Designing a nanobody against an RTX toxin-activating lysine-acyltransferase

This site mixes hydrophobic side chains with charged and polar ones, so a binder must cover greasy surface while leaving polar groups with partners or access to water. The target is an RTX toxin-activating lysine-acyltransferase from Azospirillaceae, possibly a single domain of it. All structures and binding changes here are computed, and none is confirmed by measurement.

Target sequence: MDVMMPTDTAAPEAAPGGAAPAAPPAAPPHTVSHMFGEIVWLLTQSPIHRHLKLADLEWLVMPPLLAEQYRIYRDGTKPVGVVTWGYLSEEAEARLTAGERPQVGDWKSGDRCWIIDLVAPTTTAENLLAARMLDDLRQTALKGKAFKLQQTDPKTGERKVVEVGALQDSE

Starting nanobody: QVQLQESGGGLVQAGGSLRLSCAASGSLSNFLIVGWYRQAPGKQREFVAISLIGSTEYAGSVKGRFTISRDNAKNTVYLQMNSLEPEDTAVYYCNVHRGFGDYWGQGTQVTVSA

Modelled complex:
Amino acid sequence: MDVMMPTDTAAPEAAPGGAAPAAPPAAPPHTVSHMFGEIVWLLTQSPIHRHLKLADLEWLVMPPLLAEQYRIYRDGTKPVGVVTWGYLSEEAEARLTAGERPQVGDWKSGDRCWIIDLVAPTTTAENLLAARMLDDLRQTALKGKAFKLQQTDPKTGERKVVEVGALQDSE
Amino acid sequence: QVQLQESGGGLVQAGGSLRLSCAASGSLSNFLIVGWYRQAPGKQREFVAISLIGSTEYAGSVKGRFTISRDNAKNTVYLQMNSLEPEDTAVYYCNVHRGFGDYWGQGTQVTVSA
């Protein structure tokens, strides 16, 4: 899964910073099926993901959902994005970078942290939703951890691996 | 908190060059998303250049003429502006993001005379 990160603009005089989606406070517990439904709802709005088969959800959605290796981003109560990640073995990483889909067991197979999927159908150059989600994840669920992701160069179509270093804080 | 300070603006003739600098008071390496925006009198602020995760993007009107870069060791973001045109006249702002928060500098004026 690749992410194009459009730009967002906010000026001190021209506009307040846009209402950026944030992870909301904890809501009452939801069932696994409820969270699955919200994730699938987002997938249907993605030009890439809407072509997945139902069977693909078993390897793409269920493993990170059950492992709690996902984060949903909301505008109010409305889901607007989701990121999933895995901790891969060397073998699982090699398969992923070779272009193969993750296997169900790959999501918790080692210690190599990877963003596996990012779905942000409403991302624009103005709101930078996809990029902000990754940056927020670096400050929250993946704080203190470096991670990798794949991006497709829109001009060449070539995939590349991008590494994001751990967020460093002063004591 | 991160504080941002732009410099390098001024008056330049059309066809000239300027390099804007934006000094950050915190560690710039902690910011994945840094950018430059501008606002001309009577217009809305517009995107100029942004350094994203693994890529850079430019507004069509400046592509090929402007280059964003950064030096994390110096905690500085740069905008190299070449082949300046009067339409580039604006206040230029640097911007960094941290999650869903963002930080803006106070701006530096660039004026391109014919």

Numbering is sequential along each chain, with no antibody scheme. Replacements are always in the binder, whose recognition loops are CDR1, CDR2 and CDR3. Each candidate is built on and compared with the parent sequence, the best design so far.

1. Problem: Does L52A bring about stronger binding than that of the parent sequence? Solution: No; predicted binding is about the same, and the parent stays. This CDR2 leucine only grazes target L128, and alanine grazes target A131 in a shifted pose, suggesting that neither contributes much.

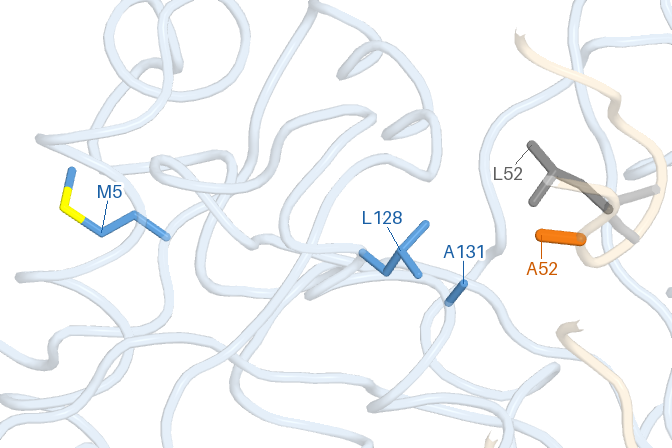
L52A near target L128 and A131, with the old side chain gray, the new one orange and target residues blue. In every panel, a dashed line is a polar contact in that particular model; the text goes by what most predictions agree on, which may be fewer bonds.

2. Problem: How would you characterise the impact of L32F/G54Q/R98K on the bound state? Solution: It is predicted to be destabilised. In the parent, L32 rests against target D135, R138 and V164, the G54 backbone hydrogen-bonds to target K160, and R98 makes only glancing contact. The candidate cannot be placed reliably, and no single replacement can be blamed.

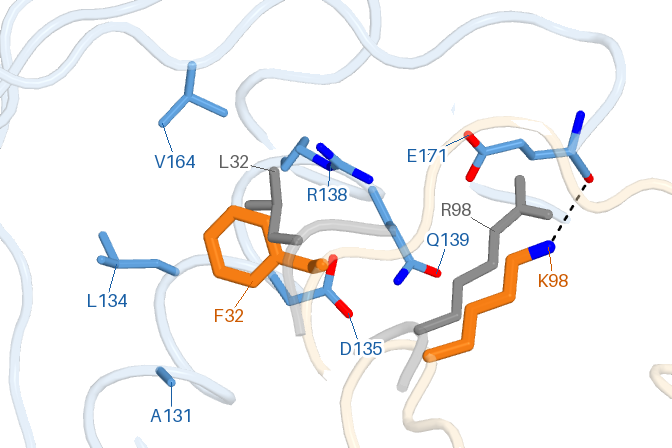
L32F and R98K near target D135, R138, Q139 and V164.

3. Problem: Is H97W/R98W/F100R favourable or unfavourable for binding? Solution: Very unfavourable, by prediction. In the parent's CDR3, H97 hydrogen-bonds to target R132, while F100 lies against target Y73, R132, M133 and D136. No dependable pose emerges; added bulk or a positive charge near target R132 could be responsible.

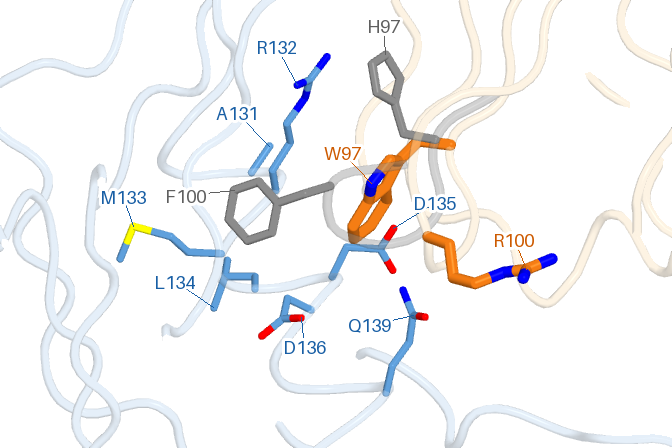
F100R and H97W laid onto the parent's pose, near target R132, M133 and D136.

4. Problem: Could you say whether I33Y is a favourable change for binding the target? Solution: No, it is predicted to be unfavourable. I33 in CDR1 fits against target A131 and R132. The tyrosine's placement is uncertain, but its ring may be too large there.

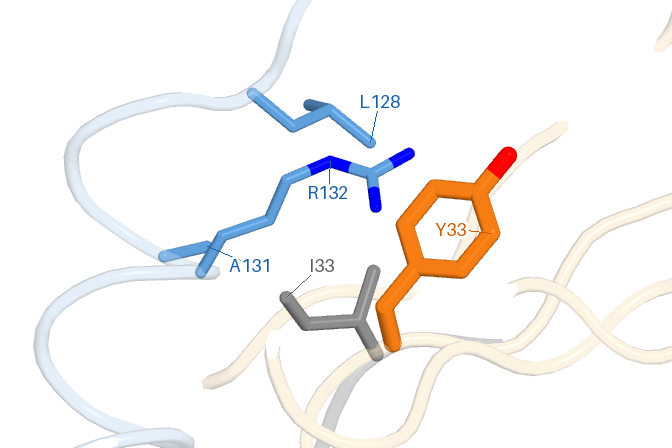
I33Y near target L128, A131 and R132.

5. Problem: How is the thermodynamic favourability of binding affected by S27R? Solution: It is predicted to go up. Serine at this CDR1 position has no lasting contact, whereas arginine reaches target Q168, probably extending the interface through its length. S27R joins the parent sequence.

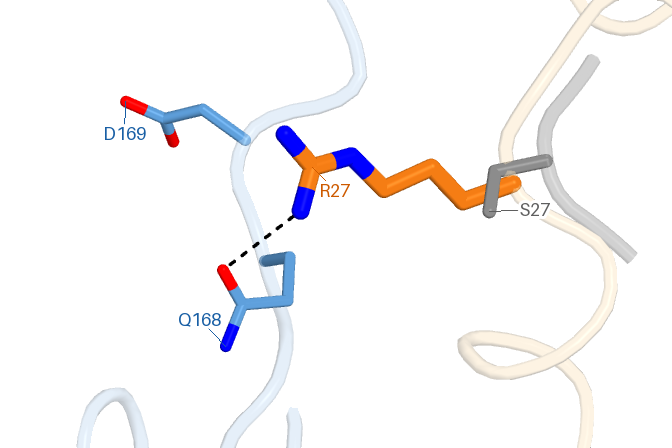
S27R near target Q168 and D169.

6. Problem: Does I33Y strengthen binding now that the parent carries R27? Solution: No, predicted binding weakens. Tyrosine leaves target A131 and R132 for L128, and the pose shifts, costing binder S29, N30 and I53 their respective contacts with target R138, Q168 and L134. The ring seems to fit only by displacing the nanobody.

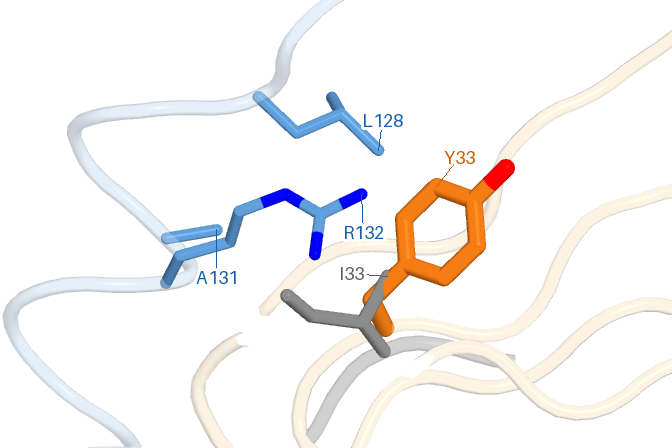
I33Y beside target L128, A131 and R132.

7. Problem: What is the impact of G99E on the bound state? Solution: The modelled complex is greatly destabilised. The G99 backbone in CDR3 hydrogen-bonds to target D135. Glutamate yields no trustworthy pose, plausibly because it brings bulk and negative charge close to target D135 and D136.

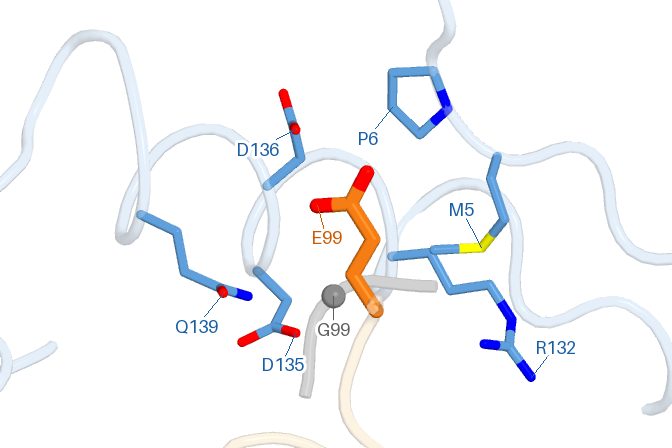
G99E near target R132, D135 and D136.

8. Problem: Is L32V favourable or unfavourable for binding? Solution: Strongly unfavourable, in the prediction. This CDR1 leucine touches target D135, R138 and V164, and the shorter, beta-branched valine may be unable to span them. The candidate finds no clear placement.

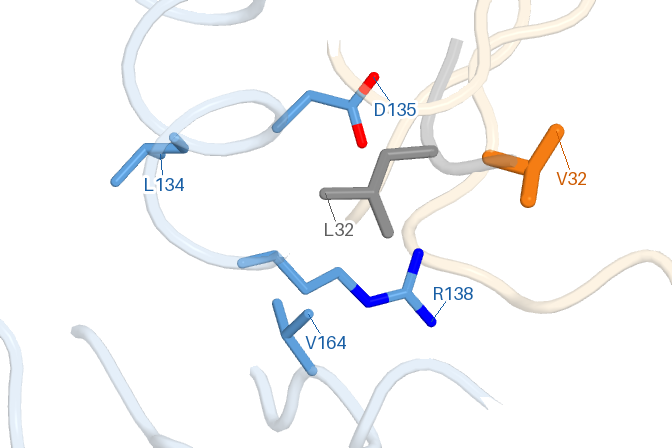
L32V laid onto the parent's pose, near target D135, R138 and V164.

9. Problem: Could you say whether L32F/L52V/R98H favours binding? Solution: No, it is computed to be highly unfavourable. It replaces the well-packed L32, the peripheral L52, and R98, which in this parent hydrogen-bonds to target Q139. No reliable pose results, and the individual effects cannot be separated.

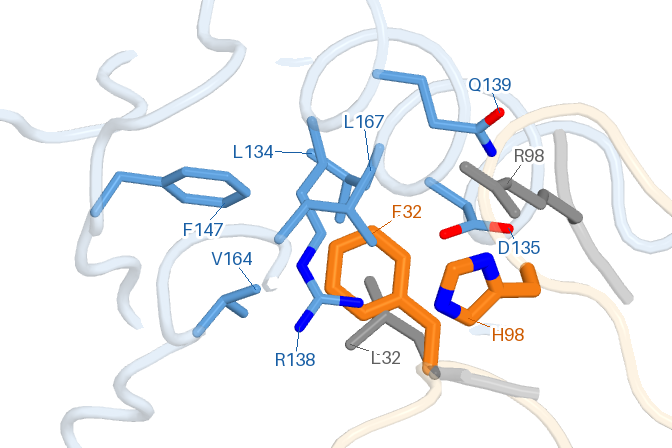
L32F and R98H laid onto the parent's pose, near target R138, Q139 and V164.

10. Problem: How does I33Q/G54R/E57D affect the favourability of binding? Solution: It is expected to go down. In a shifted pose, Q33 trades target A131 and R132 for L128. R54 touches target V162, but puts positive charge beside target K160, formerly glycine's hydrogen-bond partner. Either change could hurt, while neither acid at binder position 57 makes steady contact.

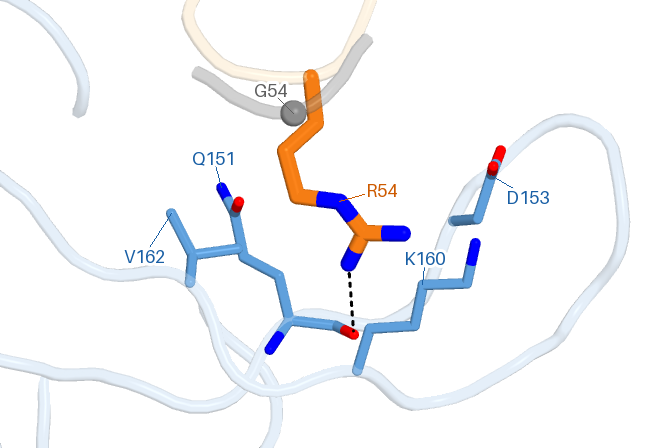
G54R near target K160 and V162.

11. Problem: Does L32S bring about stronger binding? Solution: No, predicted binding weakens sharply. Small, polar serine presumably cannot replace leucine's packing against target V164 and the carbon portions of target D135 and R138. No convincing pose is found.

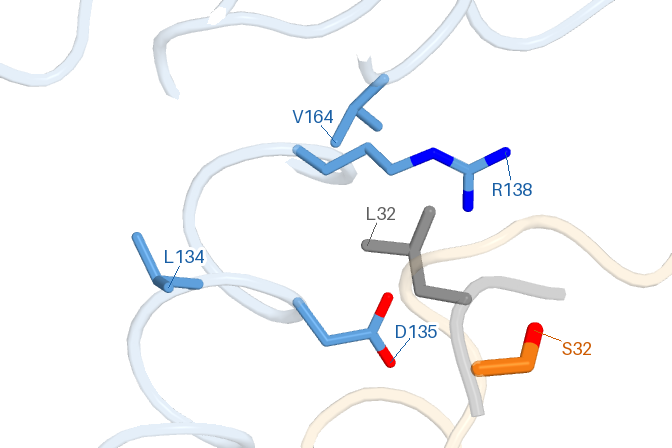
L32S near target D135, R138 and V164.

12. Problem: How would you characterise the impact of F100W on the bound state? Solution: Its predicted stability is essentially unaltered. Tryptophan keeps phenylalanine's contacts with target Y73, L129, R132, M133 and D136, and adds a hydrogen bond to that aspartate. The bond may merely repay the cost of shedding water. The parent keeps F100.

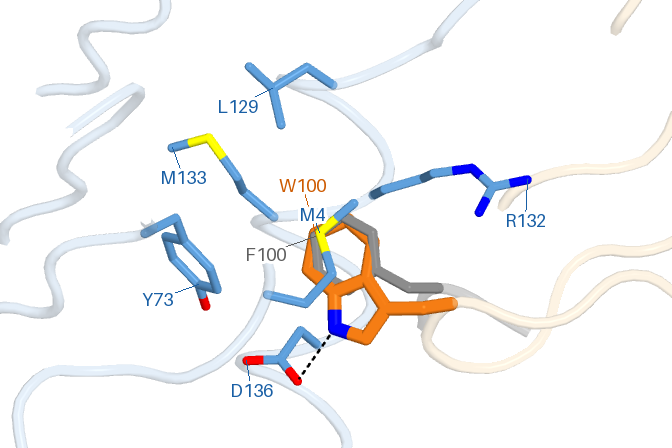
F100W near target Y73, R132, M133 and D136.

13. Problem: Is N30Y favourable or unfavourable for binding? Solution: Unfavourable, as modelled. This CDR1 residue keeps its backbone bond to target R138, but exchanges packing and a hydrogen bond with target Q168 for contact with target E171. The pose shifts and binder R27 also loses target Q168, suggesting that asparagine helps position the loop.

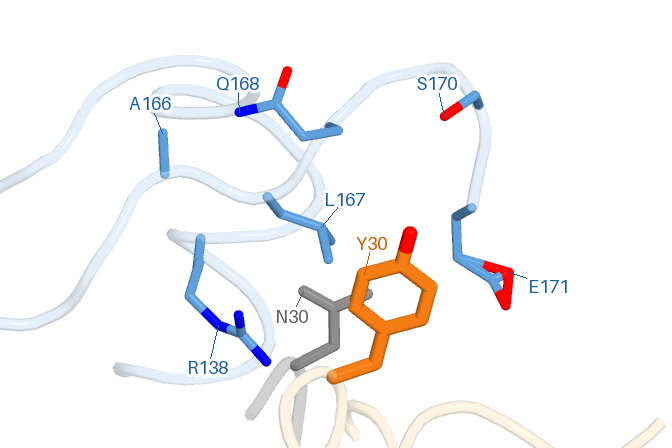
N30Y near target R138, Q168 and E171.

14. Problem: Could you say whether E57I is a favourable change for binding? Solution: Yes, it is predicted to be highly favourable. The CDR2 glutamate has no steady partner, whereas isoleucine settles against target A125, as does binder framework residue F47 in the shifted pose. This hydrophobic patch apparently outweighs the lost bond from binder S29 to target R138. E57I is carried forward.

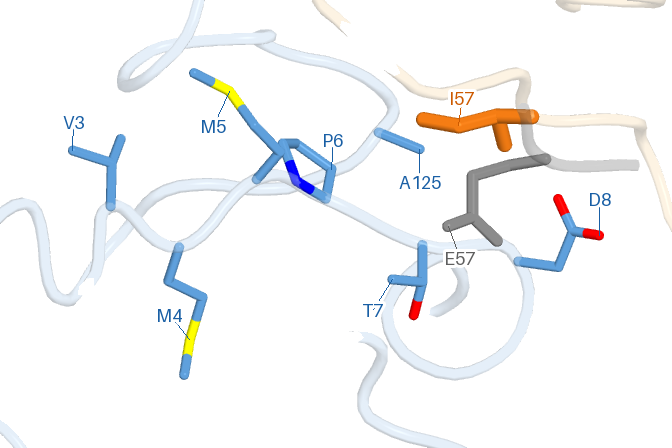
E57I near target M5, P6 and A125.

15. Problem: How is the favourability of binding affected by I50P? Solution: It is predicted to go down. Both residues at this CDR2 position contact target L128, and binder L52 now does too, so the contacts do not explain the loss. Proline may strain the backbone.

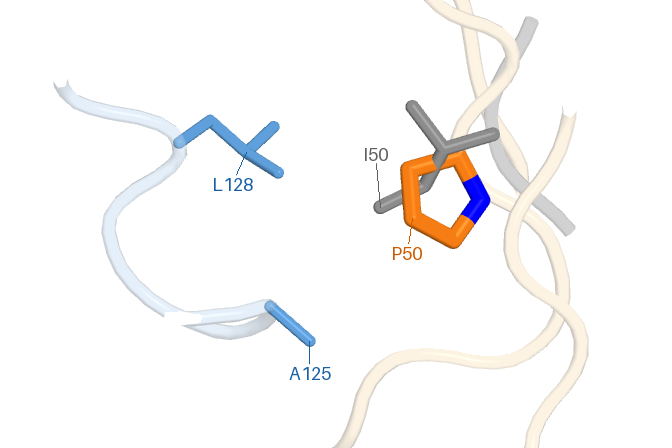
I50P near target A125 and L128.

16. Problem: Does R98N give stronger binding than the parent sequence? Solution: No, computed binding is far weaker. The CDR3 arginine lies against target Q139, which asparagine may be too short to reach, although no reliable pose is available to show this.

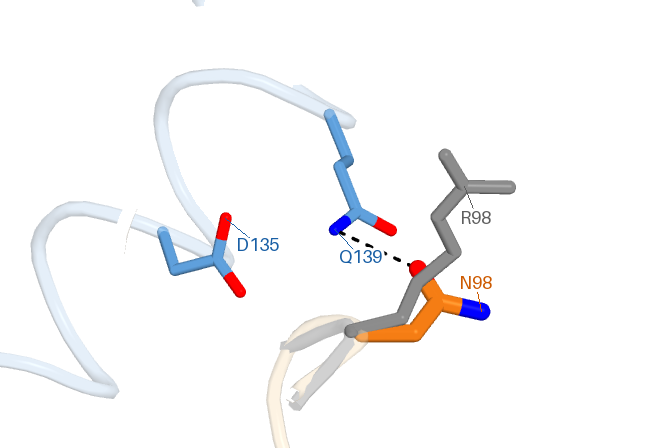
R98N near target D135 and Q139.

17. Problem: What does R27S/I33L/T56L do to the bound state? Solution: It is predicted to be severely destabilised. The candidate removes R27, which hydrogen-bonds to target Q168 and D169, reshapes the side chain facing target A131 and R132, and replaces T56, which has no regular contact. Its pose is uncertain, and the loss cannot be assigned to one replacement.

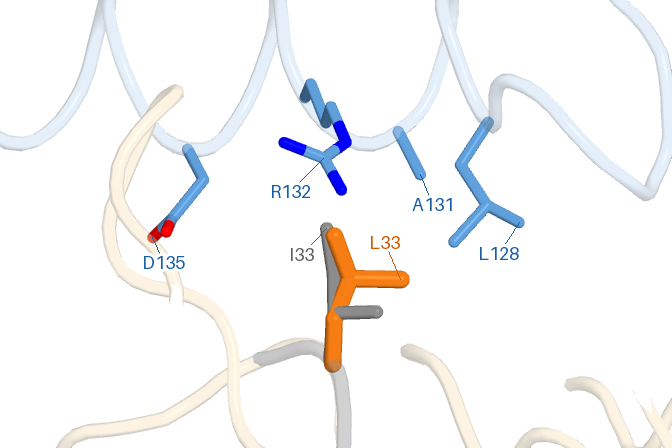
I33L near target L128, A131 and R132.

18. Problem: Is I53P/F100W/D102Q favourable or unfavourable for binding? Solution: Favourable, by prediction, and all three are kept. P53 retains the backbone bond to target Q151 but gives up packing with target L134, V162 and V164. W100 adds hydrogen bonds to target R132 and D136, while Q102 drops a faint contact with that arginine. Binder L32 gains target L134, binder S29 regains target R138, and binder H97 loses its bond to target R132. F100W alone looks neutral in an earlier parent, so credit goes to the combination.

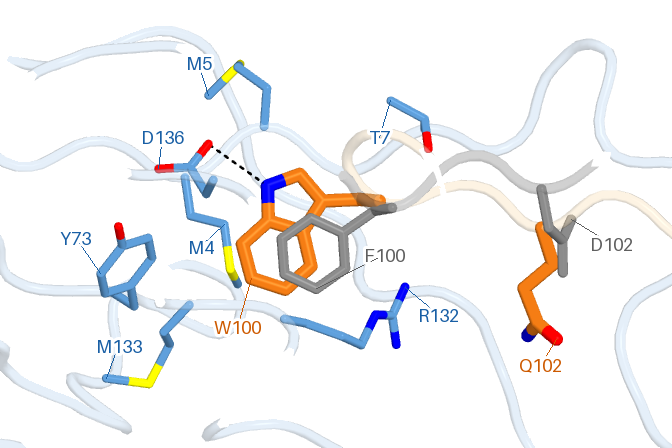
F100W and D102Q near target Y73, R132 and D136.

The best design overall is candidate 18, which carries S27R/I53P/E57I/F100W/D102Q and is predicted to bind far better than the start, with a confidently modelled interface.

Final sequence: QVQLQESGGGLVQAGGSLRLSCAASGRLSNFLIVGWYRQAPGKQREFVAISLPGSTIYAGSVKGRFTISRDNAKNTVYLQMNSLEPEDTAVYYCNVHRGWGQYWGQGTQVTVSA

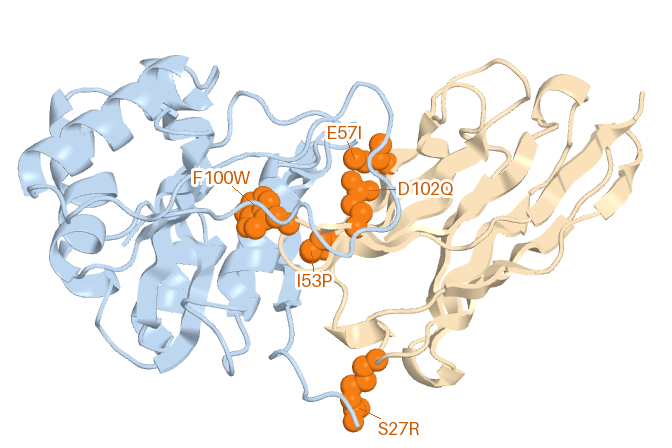
The final complex, with the target pale blue, the binder pale orange and side chains that differ from the start as orange spheres.

What does this target want from a binder? The predictions favour closely fitted hydrophobic side chains along the helix bearing target A131 to R138: leucine at binder position 32, isoleucine at 33, and phenylalanine or tryptophan at 100. Nearby, they favour I50 against target L128 and isoleucine over glutamate at 57, against target A125. Polar contacts complete the site, with R27 and N30 engaging target Q168, and the backbones of binder positions 53 and 54 bonding to target Q151 and K160.

The predictions also favour keeping binder R98 and G99. They disfavour smaller side chains at 32, tyrosine at 30 or 33, proline at 50, asparagine at 98 and glutamate at 99. Arginine at 54 or 100 is suspect as well, though that evidence comes only from combined replacements.